The starting design is a nanobody against a GPP34 family phosphoprotein from Streptomyces. It sits mainly on its CDR2, which pairs with a target loop and rests against the neighbouring helices. All structures here are modelled, so every effect on binding is a prediction rather than a measurement.

Target sequence: MNTARDLLLISLDREHGVPADQGALSLALAGGELVDLVRAEAAAVREERIVPGLAPAQDDELMRQAVSSLVREEPFELVDDWLWRRGNGLAKEYVAGLRAEGLVTRKPHRFRPGPPETLASAAREVAVARWEAGEPVLQALVAALRQGDESAVDASGLSDQVVTVLAAVGGAELELEAERQRRSVENAAFDNIWRGA

Starting nanobody: QVQLVETGGGLVQPGGSLRLSCTASGFTLRSYAMYWVRQAPGKGLEWLSGIEGRINLISYARSVKGRFTISRDNAKNTLYLQMNSLQPDDTAVYFCVKGGRTRNWLSEDNYWGQGTQVTVSS

Computed backbone of the complex, before any changes:
């Protein structure tokens, strides 16, 4: 299971997609990576801090980068700080990686490329099946991207650690939205709005 | 000033329903984790349900799942708890709790309402 990959494919899907800027998507992708690490016991979350564990070999290059980015000495990094640091430019890296695999495309335009879009594939079918089954992690991350969507996500079957990560993503998205409102006239950096970076 | 005002408590017969409301002021309810917690007579605090900030991420204690429903109306800055199929052991003071810096319902940074009494009795 690769939550960040599924999230990107769903978010860019013509039928299921959620409009989101690259900053919002990057934070949610980082959250998806951390959820997968927590579920695999490659990391733990204690008192809002990421405590690294033994990580198995990762087949995915971006997941290898996520593992290598973990702070492995005390004081361990807060989930929120890691989300902002790992999420810096992460959506562009996922789009580029999935384009190289032939899973996402950009239609050419005379003046600039169009937005990326998920192509038909077995990987798309896996992501759609997870989404349509109502899998709560994917549902929560997509909800974090939505503006004003109040659809409930039932997290009762999720561990406290996973809920902590998902809630941190939601908090980071709200903080990003607030920062964009304060800096709305600075449009040159709009695509890469980052806290503290 | 942060304030939480619970309403909707009262006396109800077994099997009945009540809807609790918690009106928040001094903060934007959508920005924070919110919890419902109860305290039965002579017992400790029992977390019942939570709803997380921007994500409408909802969770329930096993003892109330299927009977209780948490919701919110962000335009009215109000949190709700719909309680169905009430039984005598649901008798308690029910508190609305605003989360703080951490996502721990027992954190010292949390704000608590004064509570509303729910009594389930024939």
């Amino acid at each position: 299971m690769n939550t960040a990959r599924d999230l990107l494919l769903i978010s860019l899907d013509r039928e299921h997609g959620v409009p989101a800027d690259q900053g919002a998507l990057s934070l949610a992708l980082a959250g998806g990576e951390l959820v997968d690490l927590v579920r695999a016991e490659a990391a733990a979350v204690r008192e809002e801090r990421i405590v690294p564990g033994l990580a198995p070999a990762q087949d995915d290059e971006l997941m290898r980068q996520a593992v290598s980015s973990l702070v492995r000495e005390e004081p361990f990094e807060l989930v929120d700080d890691w989300l902002w640091r790992r999420g810096n430019g992460l959506a562009k890296e996922y789009v580029a990686g999935l384009r190289a695999e032939g899973l996402v495309t950009r239609k050419p335009h005379r003046f600039r490329p169009g937005p990326p879009e998920t192509l038909a594939s077995a990987a798309r079918e896996v992501a759609v099946a997870r989404w349509e089954a109502g899998e709560p992690v994917l549902q929560a991350l997509v909800a974090a991207l939505r503006q004003g969507d109040e659809s409930a996500v039932d997290a009762s079957g999720l561990s406290d650690q996973v809920v902590t990560v998902l809630a941190a993503v939601g908090g980071a998205e709200l903080e990003l939205e607030a920062e964009r409102q304060r800096r709305s006239v600075e449009n040159a950096a709009f695509d890469n709005i980052w806290r503290g970076a | 000033q942060v304030q939480l005002v619970e309403t909707g408590g009262g006396l109800v017969q077994p099997g009945g329903s009540l809807r609790l409301s918690c009106t928040a002021s001094g903060f934007t309810l959508r920005s924070y984790a919110m919890y419902w917690v109860r305290q039965a007579p002579g017992k400790g605090l029992e977390w019942l349900s939570g709803i997380e900030g921007r994500i409408n991420l909802i969770s329930y204690a096993r003892s109330v799942k299927g009977r209780f429903t948490i919701s919110r109306d962000n335009a009215k800055n109000t949190l709700y708890l719909q309680m169905n199929s009430l039984q005598p052991d649901d008798t308690a003071v029910y508190f609305c709790v605003k989360g703080g810096r951490t996502r721990n319902w027992l954190s010292e940074d949390n704000y608590w309402g004064q509570g509303t009494q729910v009594t389930v009795s024939s």

Numbering is sequential along each chain, and residues are the binder's unless assigned to the target. Asn56 and Ile58 form backbone hydrogen bonds with the target loop at Val153 and Ala155, while Ile55 and Leu57 cover a hydrophobic patch around target Leu166. Salt bridges flank this core, joining Arg54 to target Glu177, Arg30 and Arg72 to target Glu150, and Lys65 to target Asp154.

## R30K, R54Q, I55Y and L57K

This mutant replaces two salt-bridging arginines and both residues on the hydrophobic patch. It scores below the starting design and has no reliable pose. Lost charge pairing and disrupted packing are both plausible causes, but cannot be separated.

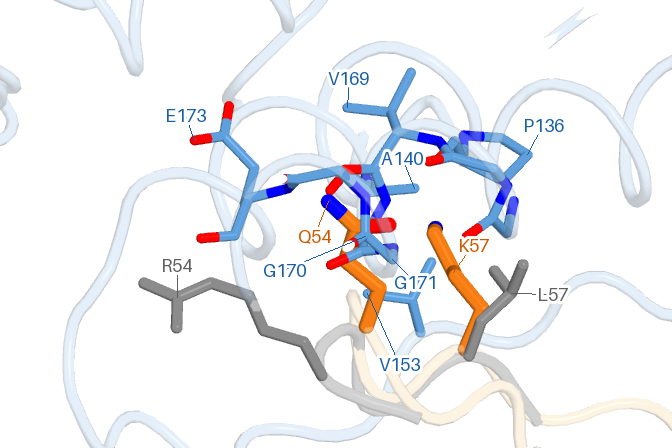
R54Q and L57K are overlaid on the earlier pose near target Val153, Gly170 and Glu173, with old side chains gray, new ones orange and target residues blue. Only one of the repeated predictions is pictured each time, with dashes for its possible hydrogen bonds; the description keeps to bonds found in a majority of the models.

## E52R

Glu52 in CDR2 only grazes target Val163 and Ala167. Arginine here is predicted to weaken binding. The nanobody can no longer be placed with confidence, perhaps because the longer side chain crowds the helix.

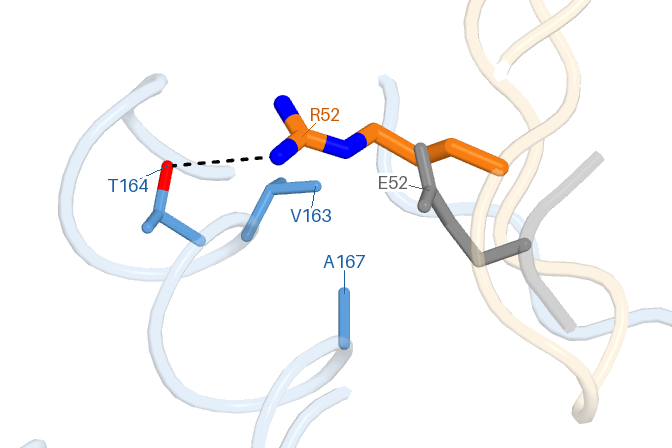
E52R is shown beside target Val163, Thr164 and Ala167.

## I58F

Ile58, whose side chain lies against target Ala152, becomes phenylalanine. The mutant scores level with the working design and is not kept. The ring also reaches target Val153 and Asp154, but Arg54 and Asn74 each lose a hydrogen bond, possibly offsetting the added packing.

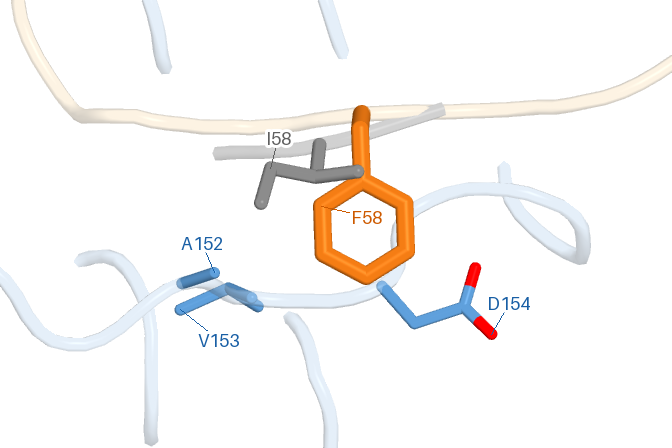
I58F appears with target Ala152, Val153 and Asp154.

## R103E

This change reverses the charge of Arg103 in CDR3, whose backbone hydrogen-bonds to target Glu48. Predicted binding hardly moves, and arginine stays. Glu103 rests on target Ala167 instead, suggesting that the original bond matters little.

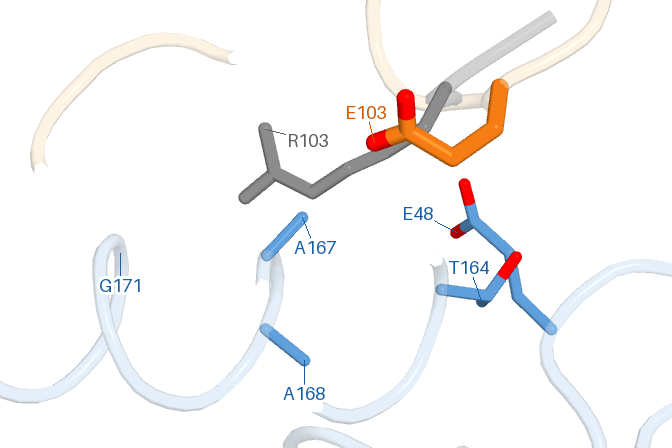
R103E is drawn with target Glu48, Thr164 and Ala167.

## N56R, I58V, G99A and E108P

Asn56 and Ile58 pair with the target loop, whereas Gly99 and Glu108 in CDR3 make no lasting contact. The combination scores about the same and is set aside. Arg56 adds packing on target Ala152 and Val58 on target Asp154. The preserved backbone pairing may explain the tolerance, although opposing effects could also cancel.

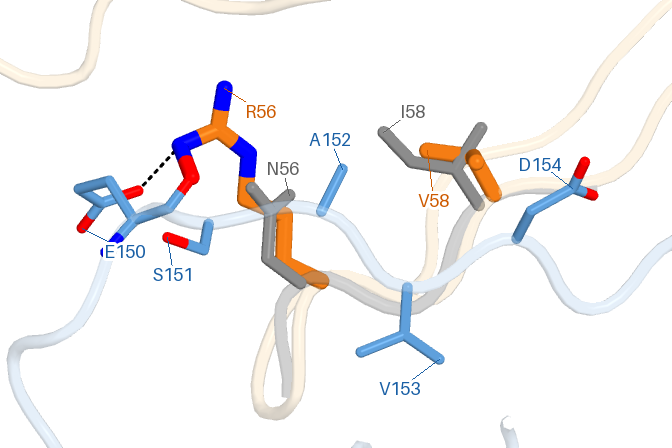
N56R and I58V lie along target residues Glu150 to Asp154.

## N56P

Asn56 hydrogen-bonds to the backbone of target Glu150 and Val153. Proline is predicted to strengthen binding and enters the working design. It packs against target Glu150 and Ala152 and keeps the backbone bond to Val153, which its carbonyl can still accept. Ile55 and Arg103 also gain contacts. Proline's ring restricts the backbone and may hold CDR2 in a shape suited to pairing.

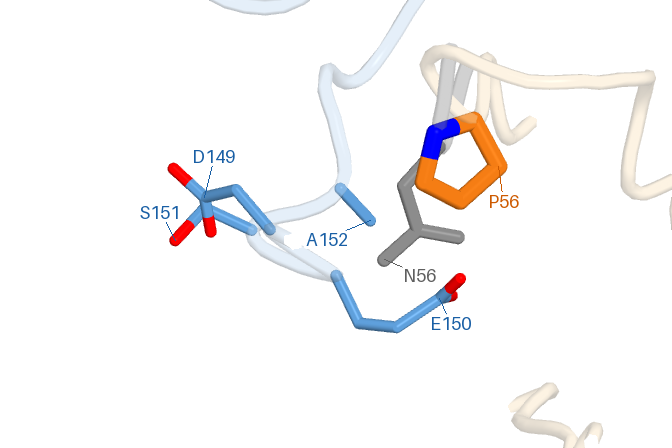
N56P is shown against target residues Asp149 to Ala152.

## R54L, I55K, I58H and R103N

Arg54 bridges to target Glu177, Ile55 covers the hydrophobic patch, Ile58 pairs with the loop, and Arg103 now bridges to target Asp160. Replacing them together scores far below the working design. No dependable pose emerges. Burying lysine and removing salt bridges are likely costs, though no single change can be blamed.

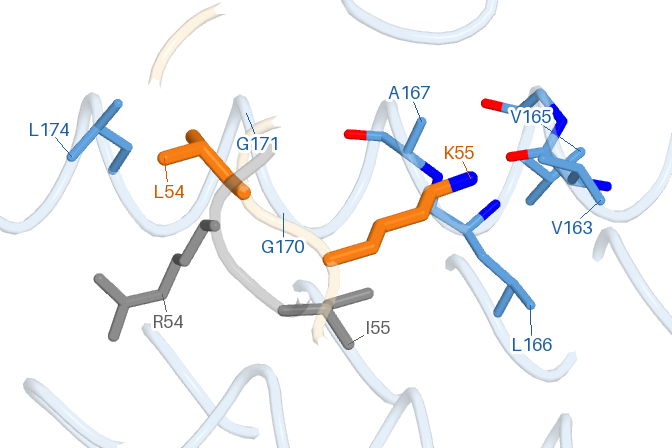
I55K and R54L are overlaid on the earlier pose near target Leu166, Gly170 and Leu174.

## S31F

Ser31 in CDR1 just brushes target Leu174. Phenylalanine leaves predicted binding about where it was and is not adopted. The ring does pack against that leucine, so extra hydrophobic contact at this edge seems to offer little.

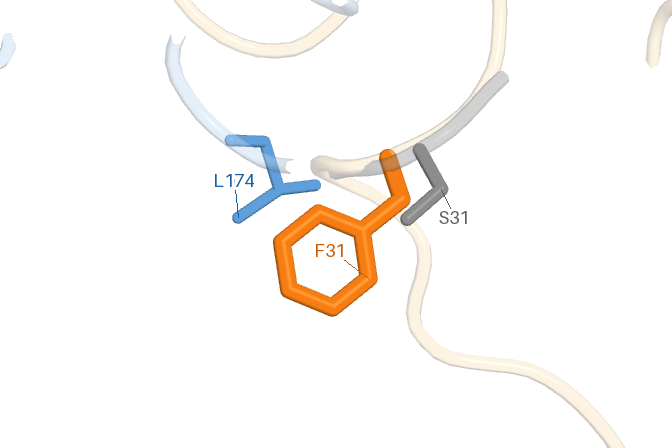
S31F appears next to target Leu174.

## I58V

Ile58, now touching target Ala152 and Asp154, is shortened by one carbon. This mutant scores above the working design and replaces it. Val58 retains the backbone pairing and the contact with target Ala152, while Arg30 gains a salt bridge to target Glu177 and Ile55 shifts from target Val153 to Gly170. The benefit may come from a small reseating of the nanobody. The same change showed no net gain in the earlier combination, so context probably matters.

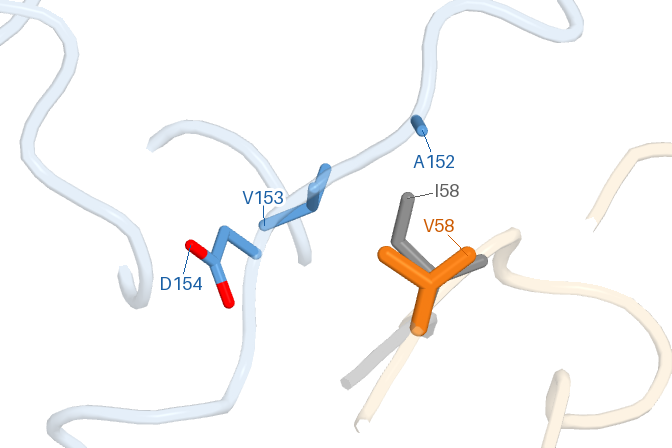
I58V is drawn beside target Ala152, Val153 and Asp154.

## L57K

Leu57 nestles among target Val153, Ala155 and Leu166. Lysine is predicted to weaken binding greatly, and no convincing pose remains. Its charged tip would probably have to shed water without finding a partner among these nonpolar side chains.

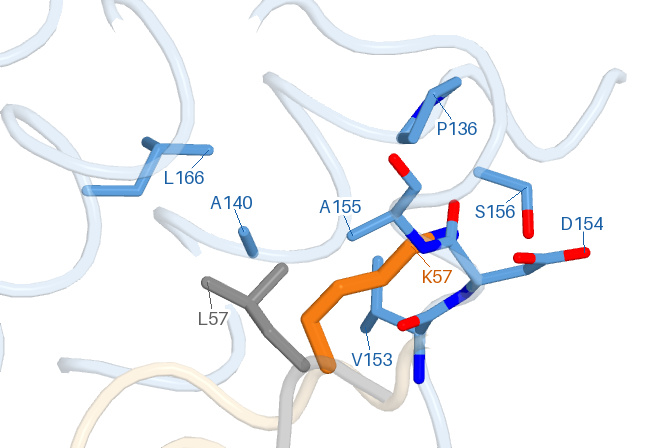
L57K is overlaid on the earlier pose among target Val153, Ala155 and Leu166.

## W105P

Trp105 in CDR3 has no persistent contact with the target. Proline scores on a par with it, and tryptophan is retained. Pro105 makes no steady contact either, which probably explains why so drastic a change is tolerated.

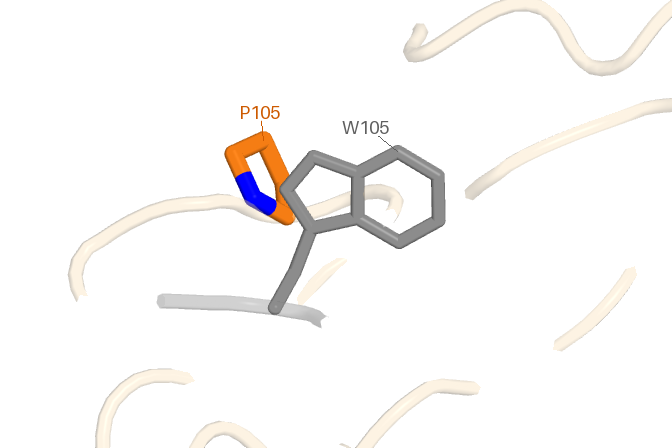
W105P is shown with no target residue near enough to draw.

## A33L, P56N, V58I and W105F

Pro56 and Val58, both on the target loop, revert to their starting residues, alongside changes at Ala33 and Trp105, which lack steady contacts. The mutant scores below the working design. Asn56 bonds to the backbone of target Glu150 and Ser151, but Arg30 and Arg54 both lose their bridges to target Glu177. The reversions are the likeliest cause, given their earlier individual effects, though they are not isolated here.

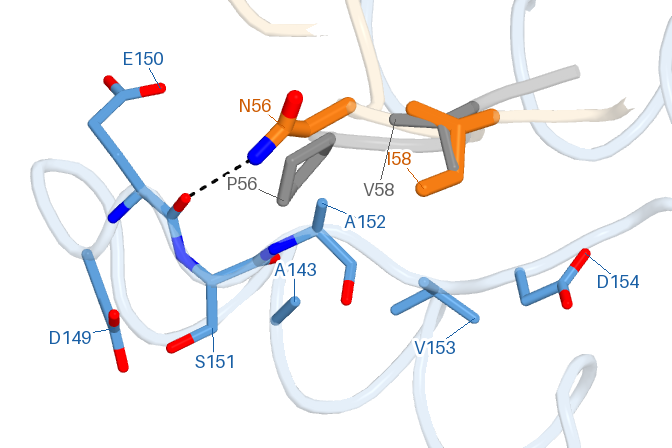
P56N and V58I appear with target Ala143 and residues Asp149 to Asp154.

## L29I, G99A, T102V and N104D

Leu29 lies in CDR1 and Gly99, Thr102 and Asn104 in CDR3, and none holds a steady target contact in the working design. Together the changes are predicted to strengthen binding, and all are carried forward. The new residues make no steady contacts either, and Pro56 loses its packing on target Ala152. The contacts therefore do not explain the gain, and no one change can be credited.

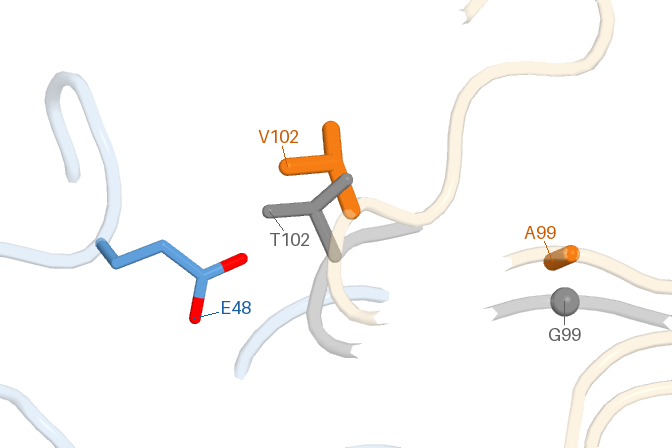
T102V and G99A are drawn with target Glu48.

## S31M

Ser31, still at the margin of target Leu174, becomes methionine. The result scores below the working design. Met31 packs against the leucine, while Arg54 loses its hydrogen bond to target Ala143 and its packing on Ala144. Since phenylalanine was tolerated in an earlier background, a shift of CDR2 seems a likelier cause than bulk alone.

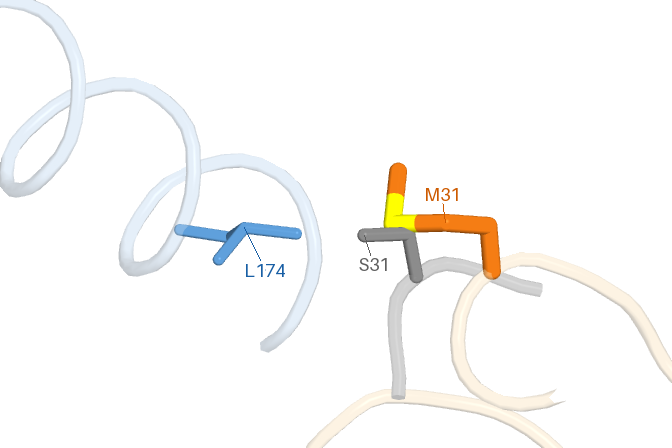
S31M is shown beside target Leu174.

## I29L, P56N, V58I and A99G

This mutant reverts Pro56 and Val58, which pair with the target loop, and Ile29 and Ala99, which have no lasting contacts. Predicted binding weakens sharply. Asn56 again adds hydrogen bonds to the loop, but Arg30 loses target Glu177 and Arg54 loses its bond to target Ala143. Extra local bonds apparently cannot make up for poorer seating elsewhere, though each change's share is unknown.

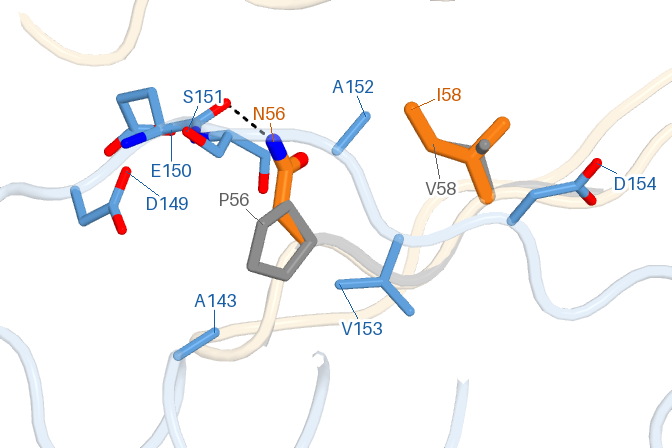
P56N and V58I are seen along target residues Asp149 to Asp154.

## R103K

Arg103 now rests on target Val163 and hydrogen-bonds to target Thr164. Lysine scores much the same, so the working design stands. Lys103 gives up both contacts and only skims target Ala167, again suggesting that this position contributes little.

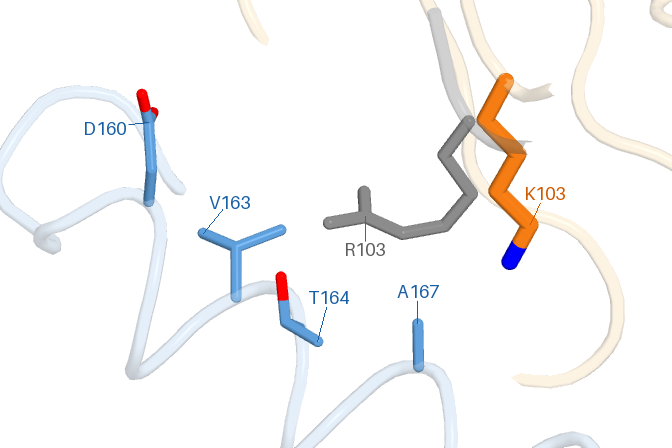
R103K appears with target Asp160, Val163, Thr164 and Ala167.

## I55L

Ile55, which fits against target Ala140, Ala144 and Gly170, is exchanged for its isomer. The mutant scores far below the working design. Leu55 trades target Ala140 for Leu166, Arg54 loses its bonds to the backbone of target Ala143 and Ala144, and Arg30 loses its salt bridge. Moving the branch one carbon outward probably alters how CDR2 sits on this shallow surface.

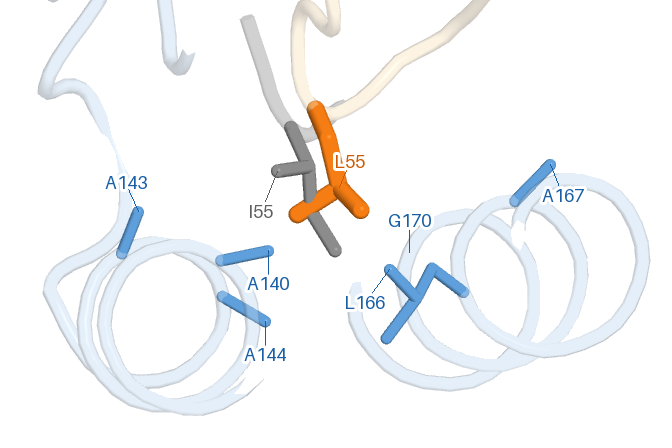
I55L is drawn among target Ala140, Ala144, Leu166 and Gly170.

## L57Y

Leu57, still lodged against target Val153, Ala155 and Leu166, becomes tyrosine. This change is predicted to weaken binding severely, leaving the pose uncertain. Taken with lysine, it suggests a site that accepts neither a long charged side chain nor a bulky ring with a polar tip.

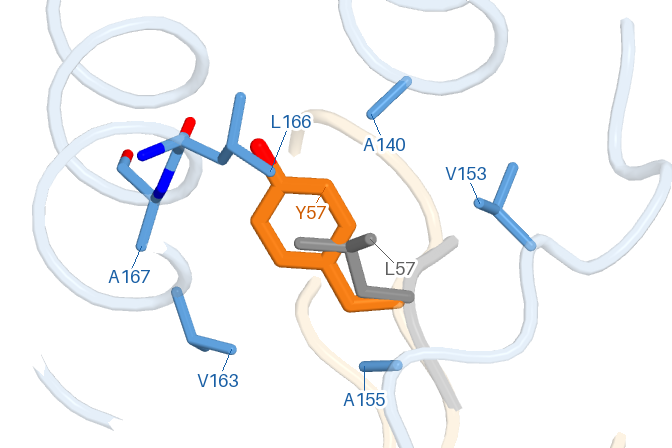
L57Y is overlaid on the earlier pose near target Val153, Ala155 and Leu166.

## The resulting design

The best design carries L29I, N56P, I58V, G99A, T102V and N104D. It scores far above the start, and its interface is predicted with moderate confidence.

Final nanobody: QVQLVETGGGLVQPGGSLRLSCTASGFTIRSYAMYWVRQAPGKGLEWLSGIEGRIPLVSYARSVKGRFTISRDNAKNTLYLQMNSLQPDDTAVYFCVKAGRVRDWLSEDNYWGQGTQVTVSS

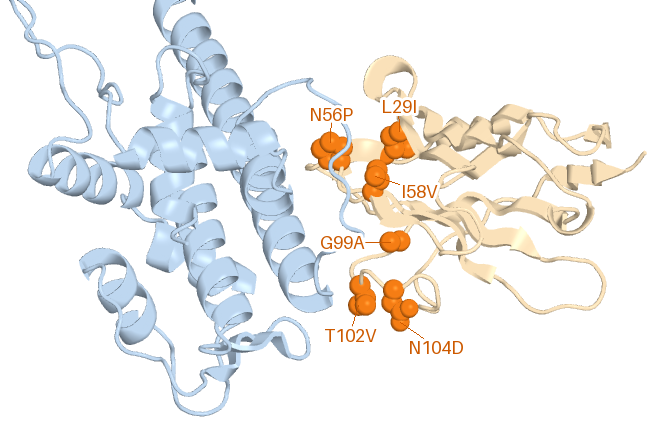
The whole complex shows the target in pale blue, the binder in pale orange and side chains that differ from the start as orange spheres.

The predictions favour a binder built around CDR2. Arg54 supplies a long, positive side chain that bonds to the target backbone at Ala143, Ala144 and Arg146 and, with Arg30, pairs with target Glu177. The hydrophobic patch prefers aliphatic residues of particular shape, β-branched isoleucine at 55 and leucine at 57. Rigid Pro56 and compact Val58 suit backbone pairing with target Val153 and Ala155. Framework Lys65, Arg72 and Asn74 complement the acidic target loop, although they were never varied.

The predictions disfavour leucine at binder position 55, lysine or tyrosine at 57, arginine at 52 and methionine at 31, whereas positions 103 and 105 are tolerant. Added contacts at the edges appear to be worth less than preserving the seating of CDR2 and the salt bridges to target Glu177.